# Design review of a nanobody against Paraglomus 2360_t:CDS:1

A proline flanked by a histidine and a tryptophan marks the site under review on 2360_t:CDS:1, a protein from Paraglomus. The binder is a 117-residue nanobody. Every structure and binding outcome here comes from prediction, and none has been measured.

Target sequence, possibly a single domain of the protein: MSLTEEYNIAHSRVELKFSCQDLPDLDYLSKTDAQIFLEVYNPKIKSWVAHPWRSDIVDNSLNPKFVKGFEIDFFFEELQKLKFIVVDVDKPKQPEWRAQEFVGTFECDLGSIVGSPGGKILGSLKDPNHPNKDRGKIIVTAEELIENKTEARHGF

Starting nanobody: QVQLQESGGGLVQAGGSLRLSCKASGITSPDFPFTWYRQAPGKERELVALIDGDNDKWTVDSVKGRFTISRDNVQNTVYLEMNNLKPEDTAVYYCNAGDGNTFKTYWGQGTQVTVSS

Numbering runs sequentially along each chain and follows no antibody scheme. Mutations always refer to the binder.

In the starting model, the binder's CDR1 residue P33 rests on that target proline, P52. In CDR2, L50, D52, D56 and W58 gather around target P95. In CDR3, F103 lies against target H51, W53, F70 and E71, while the T102 backbone hydrogen-bonds to target R13. Framework residues Y37, R45 and W107 cover target I45 and V49. Each round mutates the running best, initially this design, and is judged against it.

Round 1. The model says D52E greatly weakens the interface with the target. The original CDR2 aspartate sits against target P95, while the glutamate variant has no reliable pose from which to read contacts. The charge is unchanged, so the extra methylene may be more than this spot can accommodate.

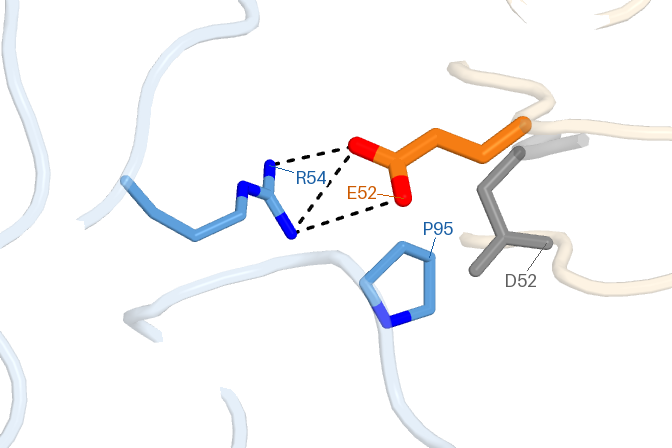
D52E near target R54 and P95, with the old side chain in gray, the new one in orange and target residues in blue. Only one of the repeated predictions is pictured each time, with dashes for its possible hydrogen bonds; a bond that most other predictions lack is treated as absent in the text.

Round 2. With T102Y and F103L in CDR3, the predicted interaction with the target suffers. The pose shifts, and Y102 trades the backbone hydrogen bond to target R13 for one to H51, also lying against H51 and F70. Binder residue 103 previously held those contacts and, as leucine, moves to target I72 and D73. The tyrosine may be displacing its neighbor, but the two effects cannot be separated.

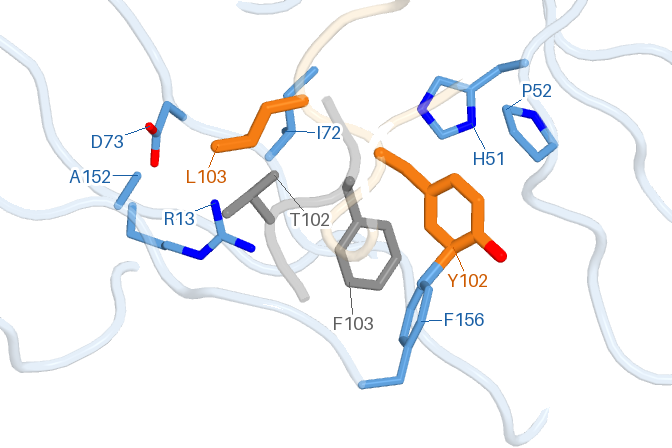
T102Y and F103L with target R13, H51, P52, I72 and D73.

Round 3. For P33M with W58D, the prediction is essentially no change in affinity. In CDR1, methionine keeps target P52 and adds A50. In CDR2, D58 retains target P95 and E96 but exchanges R98 for Q94. Binder D52 leaves P95 and forms a salt bridge with target R54, while binder D56 loses its bridge to target K93. Gains and losses may cancel, and neither mutation is kept.

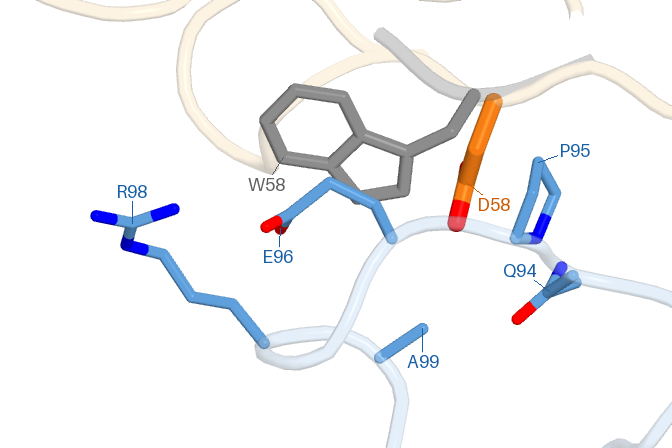
W58D with target Q94, P95, E96, R98 and A99.

Round 4. Relative to the running best, D56E with N101Y makes the modelled interaction weaker. The longer CDR2 acid still touches target P95 but loses K93, salt bridge included, and binder W58 comes off P95. In CDR3, Y101 only grazes target R13, where asparagine had no lasting contact. Preserving a charge evidently need not preserve its pairing, though either mutation could cause the decline.

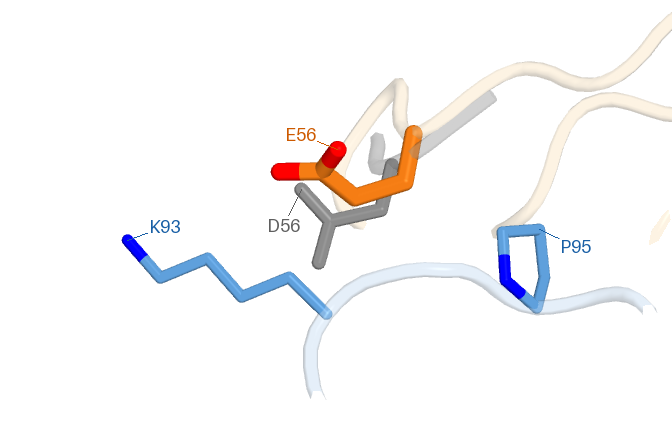
D56E with target K93 and P95.

Round 5. In this binder, F32V reduces predicted binding. Neither side chain at this CDR1 position holds a steady contact with the target. CDR3 nevertheless rearranges: the backbone bond to target R13 passes from T102 to N101, and that to target H51 from F103 to T102. The phenylalanine may support the binder's loops from within, a job for which valine could be too small.

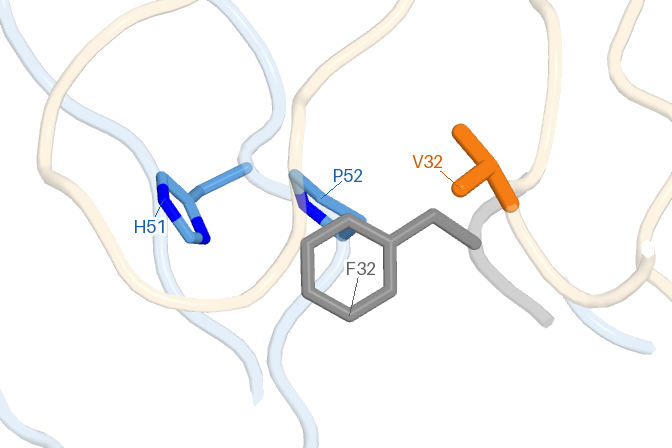
F32V with target H51 and P52.

Round 6. According to the model, D52V sharply weakens the interface. Valine touches target P95 just as aspartate does, but binder D56 loses target K93 and T102 loses its bond to target R13. A hydrophobic group beside a proline is therefore not enough. The short, polar aspartate may help set the shape of CDR2.

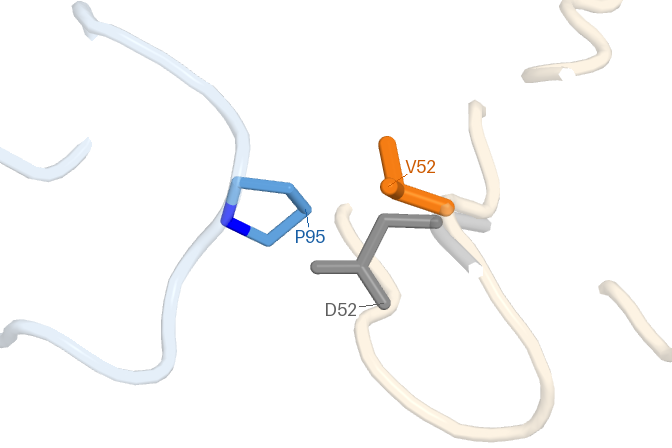
D52V beside target P95.

Round 7. The computed interaction between the target and the D52Y variant suffers badly. Aromatic rings often stack well on proline, yet no dependable pose emerges to replace the aspartate's contact with target P95. With longer, branched and aromatic replacements all faring poorly, the position seems to need both the size and the polarity of aspartate.

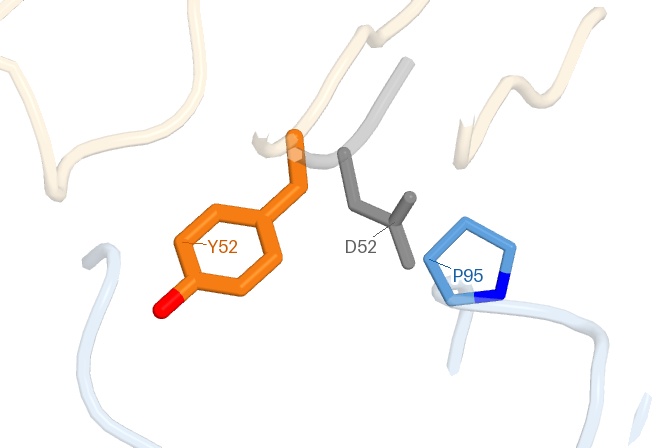
D52Y beside target P95.

Round 8. For T102S, the predicted outcome is a loss of affinity. The backbone hydrogen bond of this CDR3 residue moves from target R13 to H51, and binder F103 stops lying against target H51, F70 and E71. Threonine's branch may restrain the loop in a way that presents the neighboring side chain well.

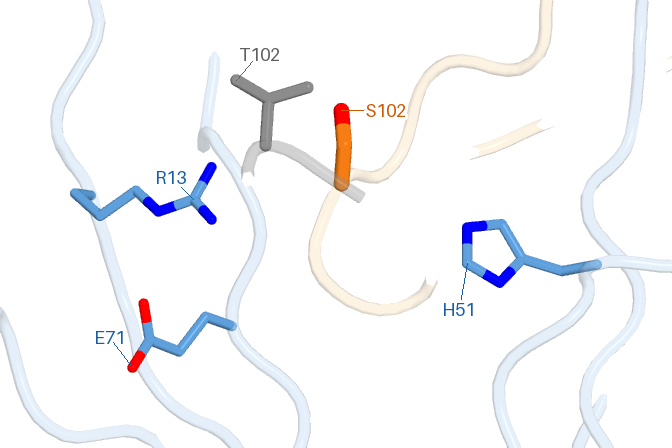
T102S with target R13, H51 and E71, the old binder overlaid on the new pose.

Round 9. Against the running best, F32L with N96F makes the predicted interaction much weaker. L32, like the phenylalanine before it, has no persistent target contact. At the base of CDR3, F96 presses on target V49, where asparagine only brushed V49 and A50. Further along, binder T102 and F103 lose their backbone bonds to target R13 and H51. The added ring may unsettle the loop, although round 5 also casts suspicion on shrinking F32.

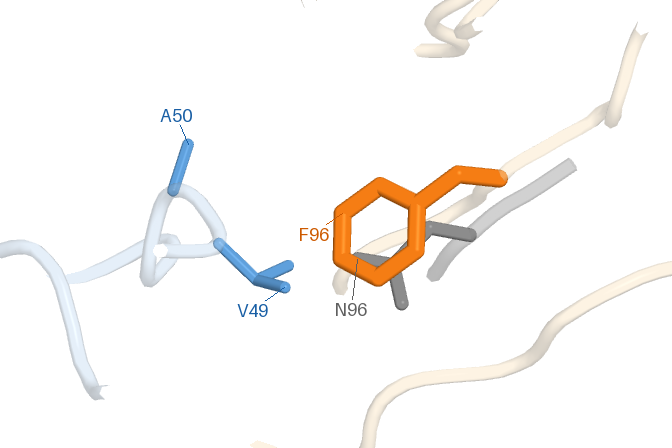
N96F with target V49 and A50.

Round 10. K57L reduces modelled binding. At this CDR2 position, lysine and leucine both merely skim target Q94 and P95, and the contacts do not explain the loss. The starting design remains the running best.

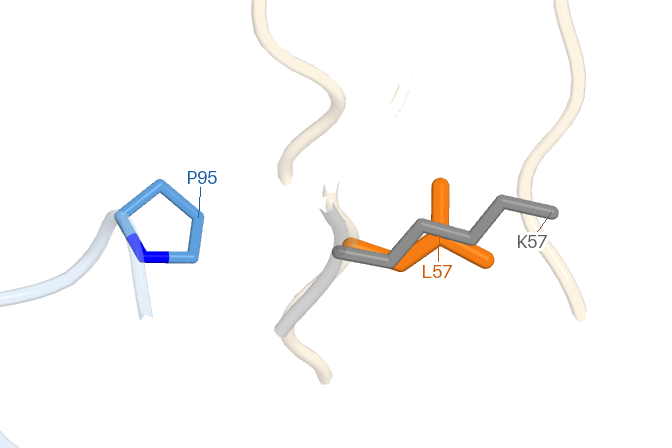
K57L near target P95.

Round 11. The model says G100V with N101S strengthens the interface. Glycine has no steady contact, whereas V100 settles on target P52, and S101 lightly touches target R13. Binder F103 gives up target E71 and gains the hydrophobic V40 and I72. The gain comes despite loss of the bond between binder T102 and target R13. Valine plausibly covers the proline while stiffening CDR3, but serine may contribute too. Both mutations are carried forward.

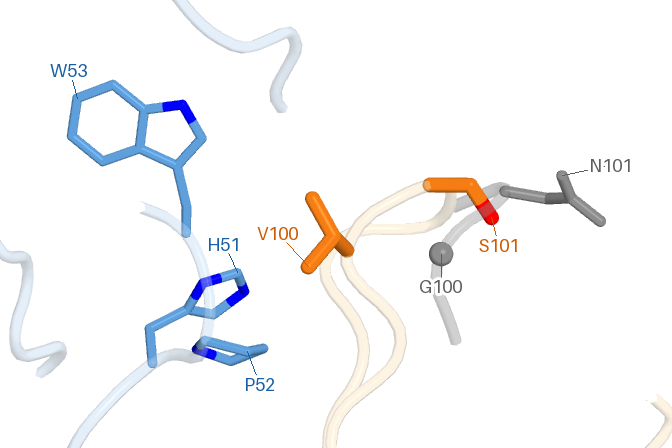
G100V and N101S with target H51, P52 and W53.

Round 12. With D56N and F103L, the predicted interaction benefits. N56 stays against target K93 and P95 without the salt bridge, so that charge pair is dispensable here. L103 keeps target F70 and I72 and exchanges L38, V40 and H51 for Q80 and L82. Leucine may fit this largely hydrophobic patch better than a flat ring, though neither mutation is isolated. F103L also featured in the losing pair of round 2, so its context or partner appears to matter. Both mutations join the running best.

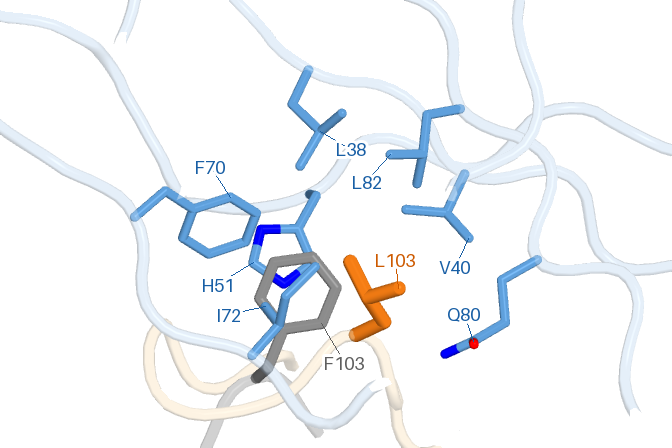
F103L among target L38, V40, H51, F70, I72, Q80 and L82.

Round 13. For L103I, the prediction is a large loss of affinity. Isoleucine keeps target I72 and picks up V40, but loses F70, Q80 and L82. Binder V100 also slips off target W53. The isomers are similarly hydrophobic, which points to shape: branching next to the backbone probably denies isoleucine the reach that leucine and phenylalanine have toward F70.

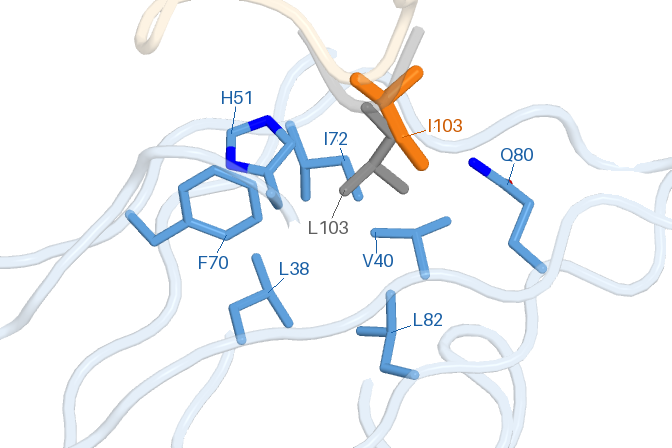
L103I among target L38, V40, H51, F70, I72, Q80 and L82.

Round 14. Relative to the running best, G98Y with V100F makes the computed interaction weaker. Binder Y98 hydrogen-bonds to target H51 and lies against H51 and P52, where glycine only grazed P52. F100 keeps P52 but lacks valine's contact with target W53. The pose shifts, binder S101 and T102 lose their backbone bonds to target R13 and H51, and L103 leaves target F70. The added rings may crowd CDR3 out of position.

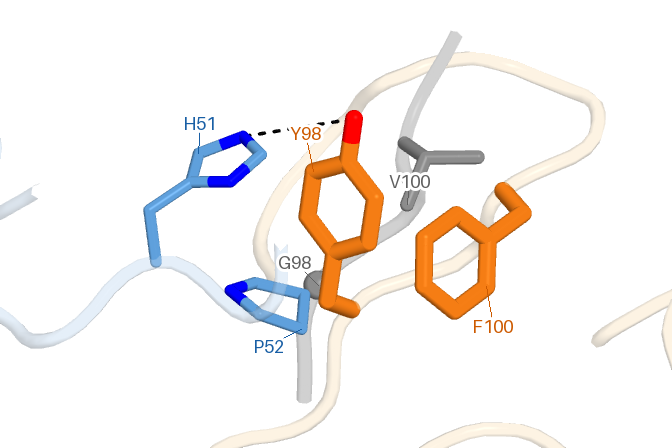
G98Y and V100F with target H51 and P52, the old binder overlaid on the new pose.

Round 15. In this binder, K57R with D99N does not appreciably alter predicted binding. Before and after, binder residue 57 skims target Q94 and P95, and binder residue 99 skims target H51 and P52. Such conservative changes at the rim appear to be tolerated, but neither is kept.

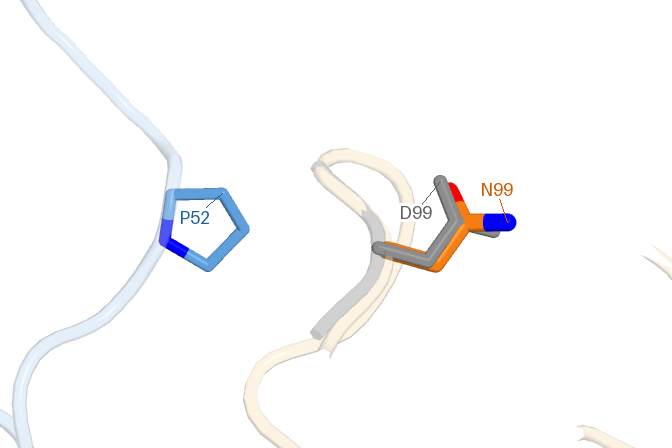
D99N near target P52.

Round 16. The model says P33M strengthens the interface. Proline touches only target P52, while the longer, flexible methionine spreads across A50, H51 and P52. Binder Y37 regains contact with target V49, though S101 loses its bond to target R13 and L103 leaves target Q80. Here the mutation stands alone and earns the credit, probably through fuller coverage of the loop. W58D may have masked this benefit in round 3, although the background also differed. P33M is carried forward.

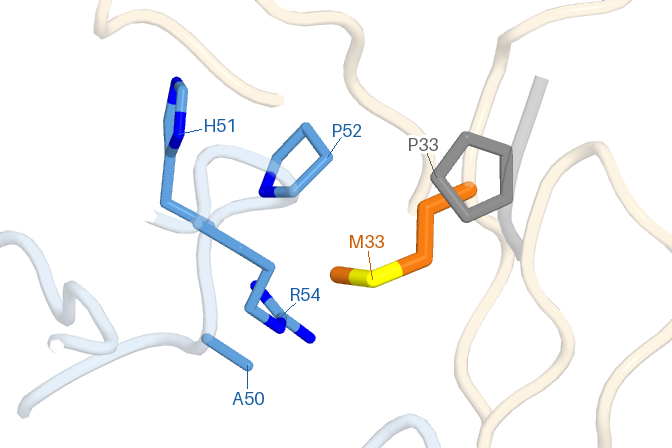
P33M with target A50, H51, P52 and R54.

Round 17. With D52V and G98Y, the predicted interaction suffers severely. V52 makes only glancing contact with target P95, on which aspartate rested. Y98 lies against target H51 and P52, but binder V100 loses target W53, T102 loses its bond to H51, and L103 loses target F70. D52V was already very costly alone, while the CDR3 losses echo round 14 and suggest that the tyrosine is disruptive too.

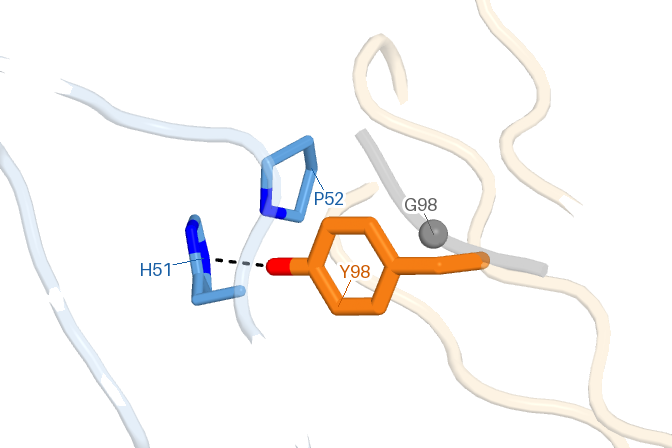
G98Y with target H51 and P52.

The best design overall comes from round 16 and carries P33M, D56N, G100V, N101S and F103L. Its interface is modelled with confidence, and it is predicted to bind far better than the start.

Final nanobody: QVQLQESGGGLVQAGGSLRLSCKASGITSPDFMFTWYRQAPGKERELVALIDGDNNKWTVDSVKGRFTISRDNVQNTVYLEMNNLKPEDTAVYYCNAGDVSTLKTYWGQGTQVTVSS

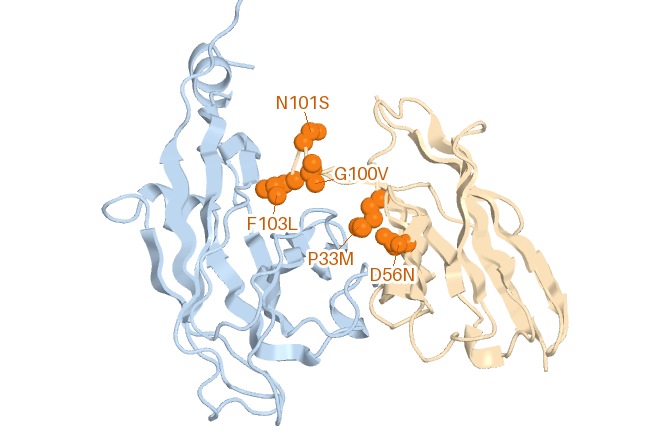
The final complex, with the target in pale blue, the binder in pale orange and side chains that differ from the start as orange spheres.

For this target, the predictions favor nonaromatic hydrophobic side chains around the A50 to W53 stretch: a long, flexible methionine at binder position 33 and a compact valine at 100. The target's F70, I72 and L82 patch is best served, among the residues tried, by leucine at binder position 103, with T102 beside it making a backbone bond to target H51. Around target P95, they favor keeping binder D52, alongside L50, W58 and a short polar residue at 56 that need not be charged. Framework Y37, R45 and W107, never varied, complete the interface over target I45, V49 and A50.

The predictions argue against replacing binder D52, shrinking F32 or T102, and using isoleucine at 103 or leucine at 57. New aromatics at binder positions 96, 98, 100, 101 and 102 also deserve caution, though each was tried only in a pair. Their added contacts repeatedly come at the expense of the modelled fit elsewhere in CDR3.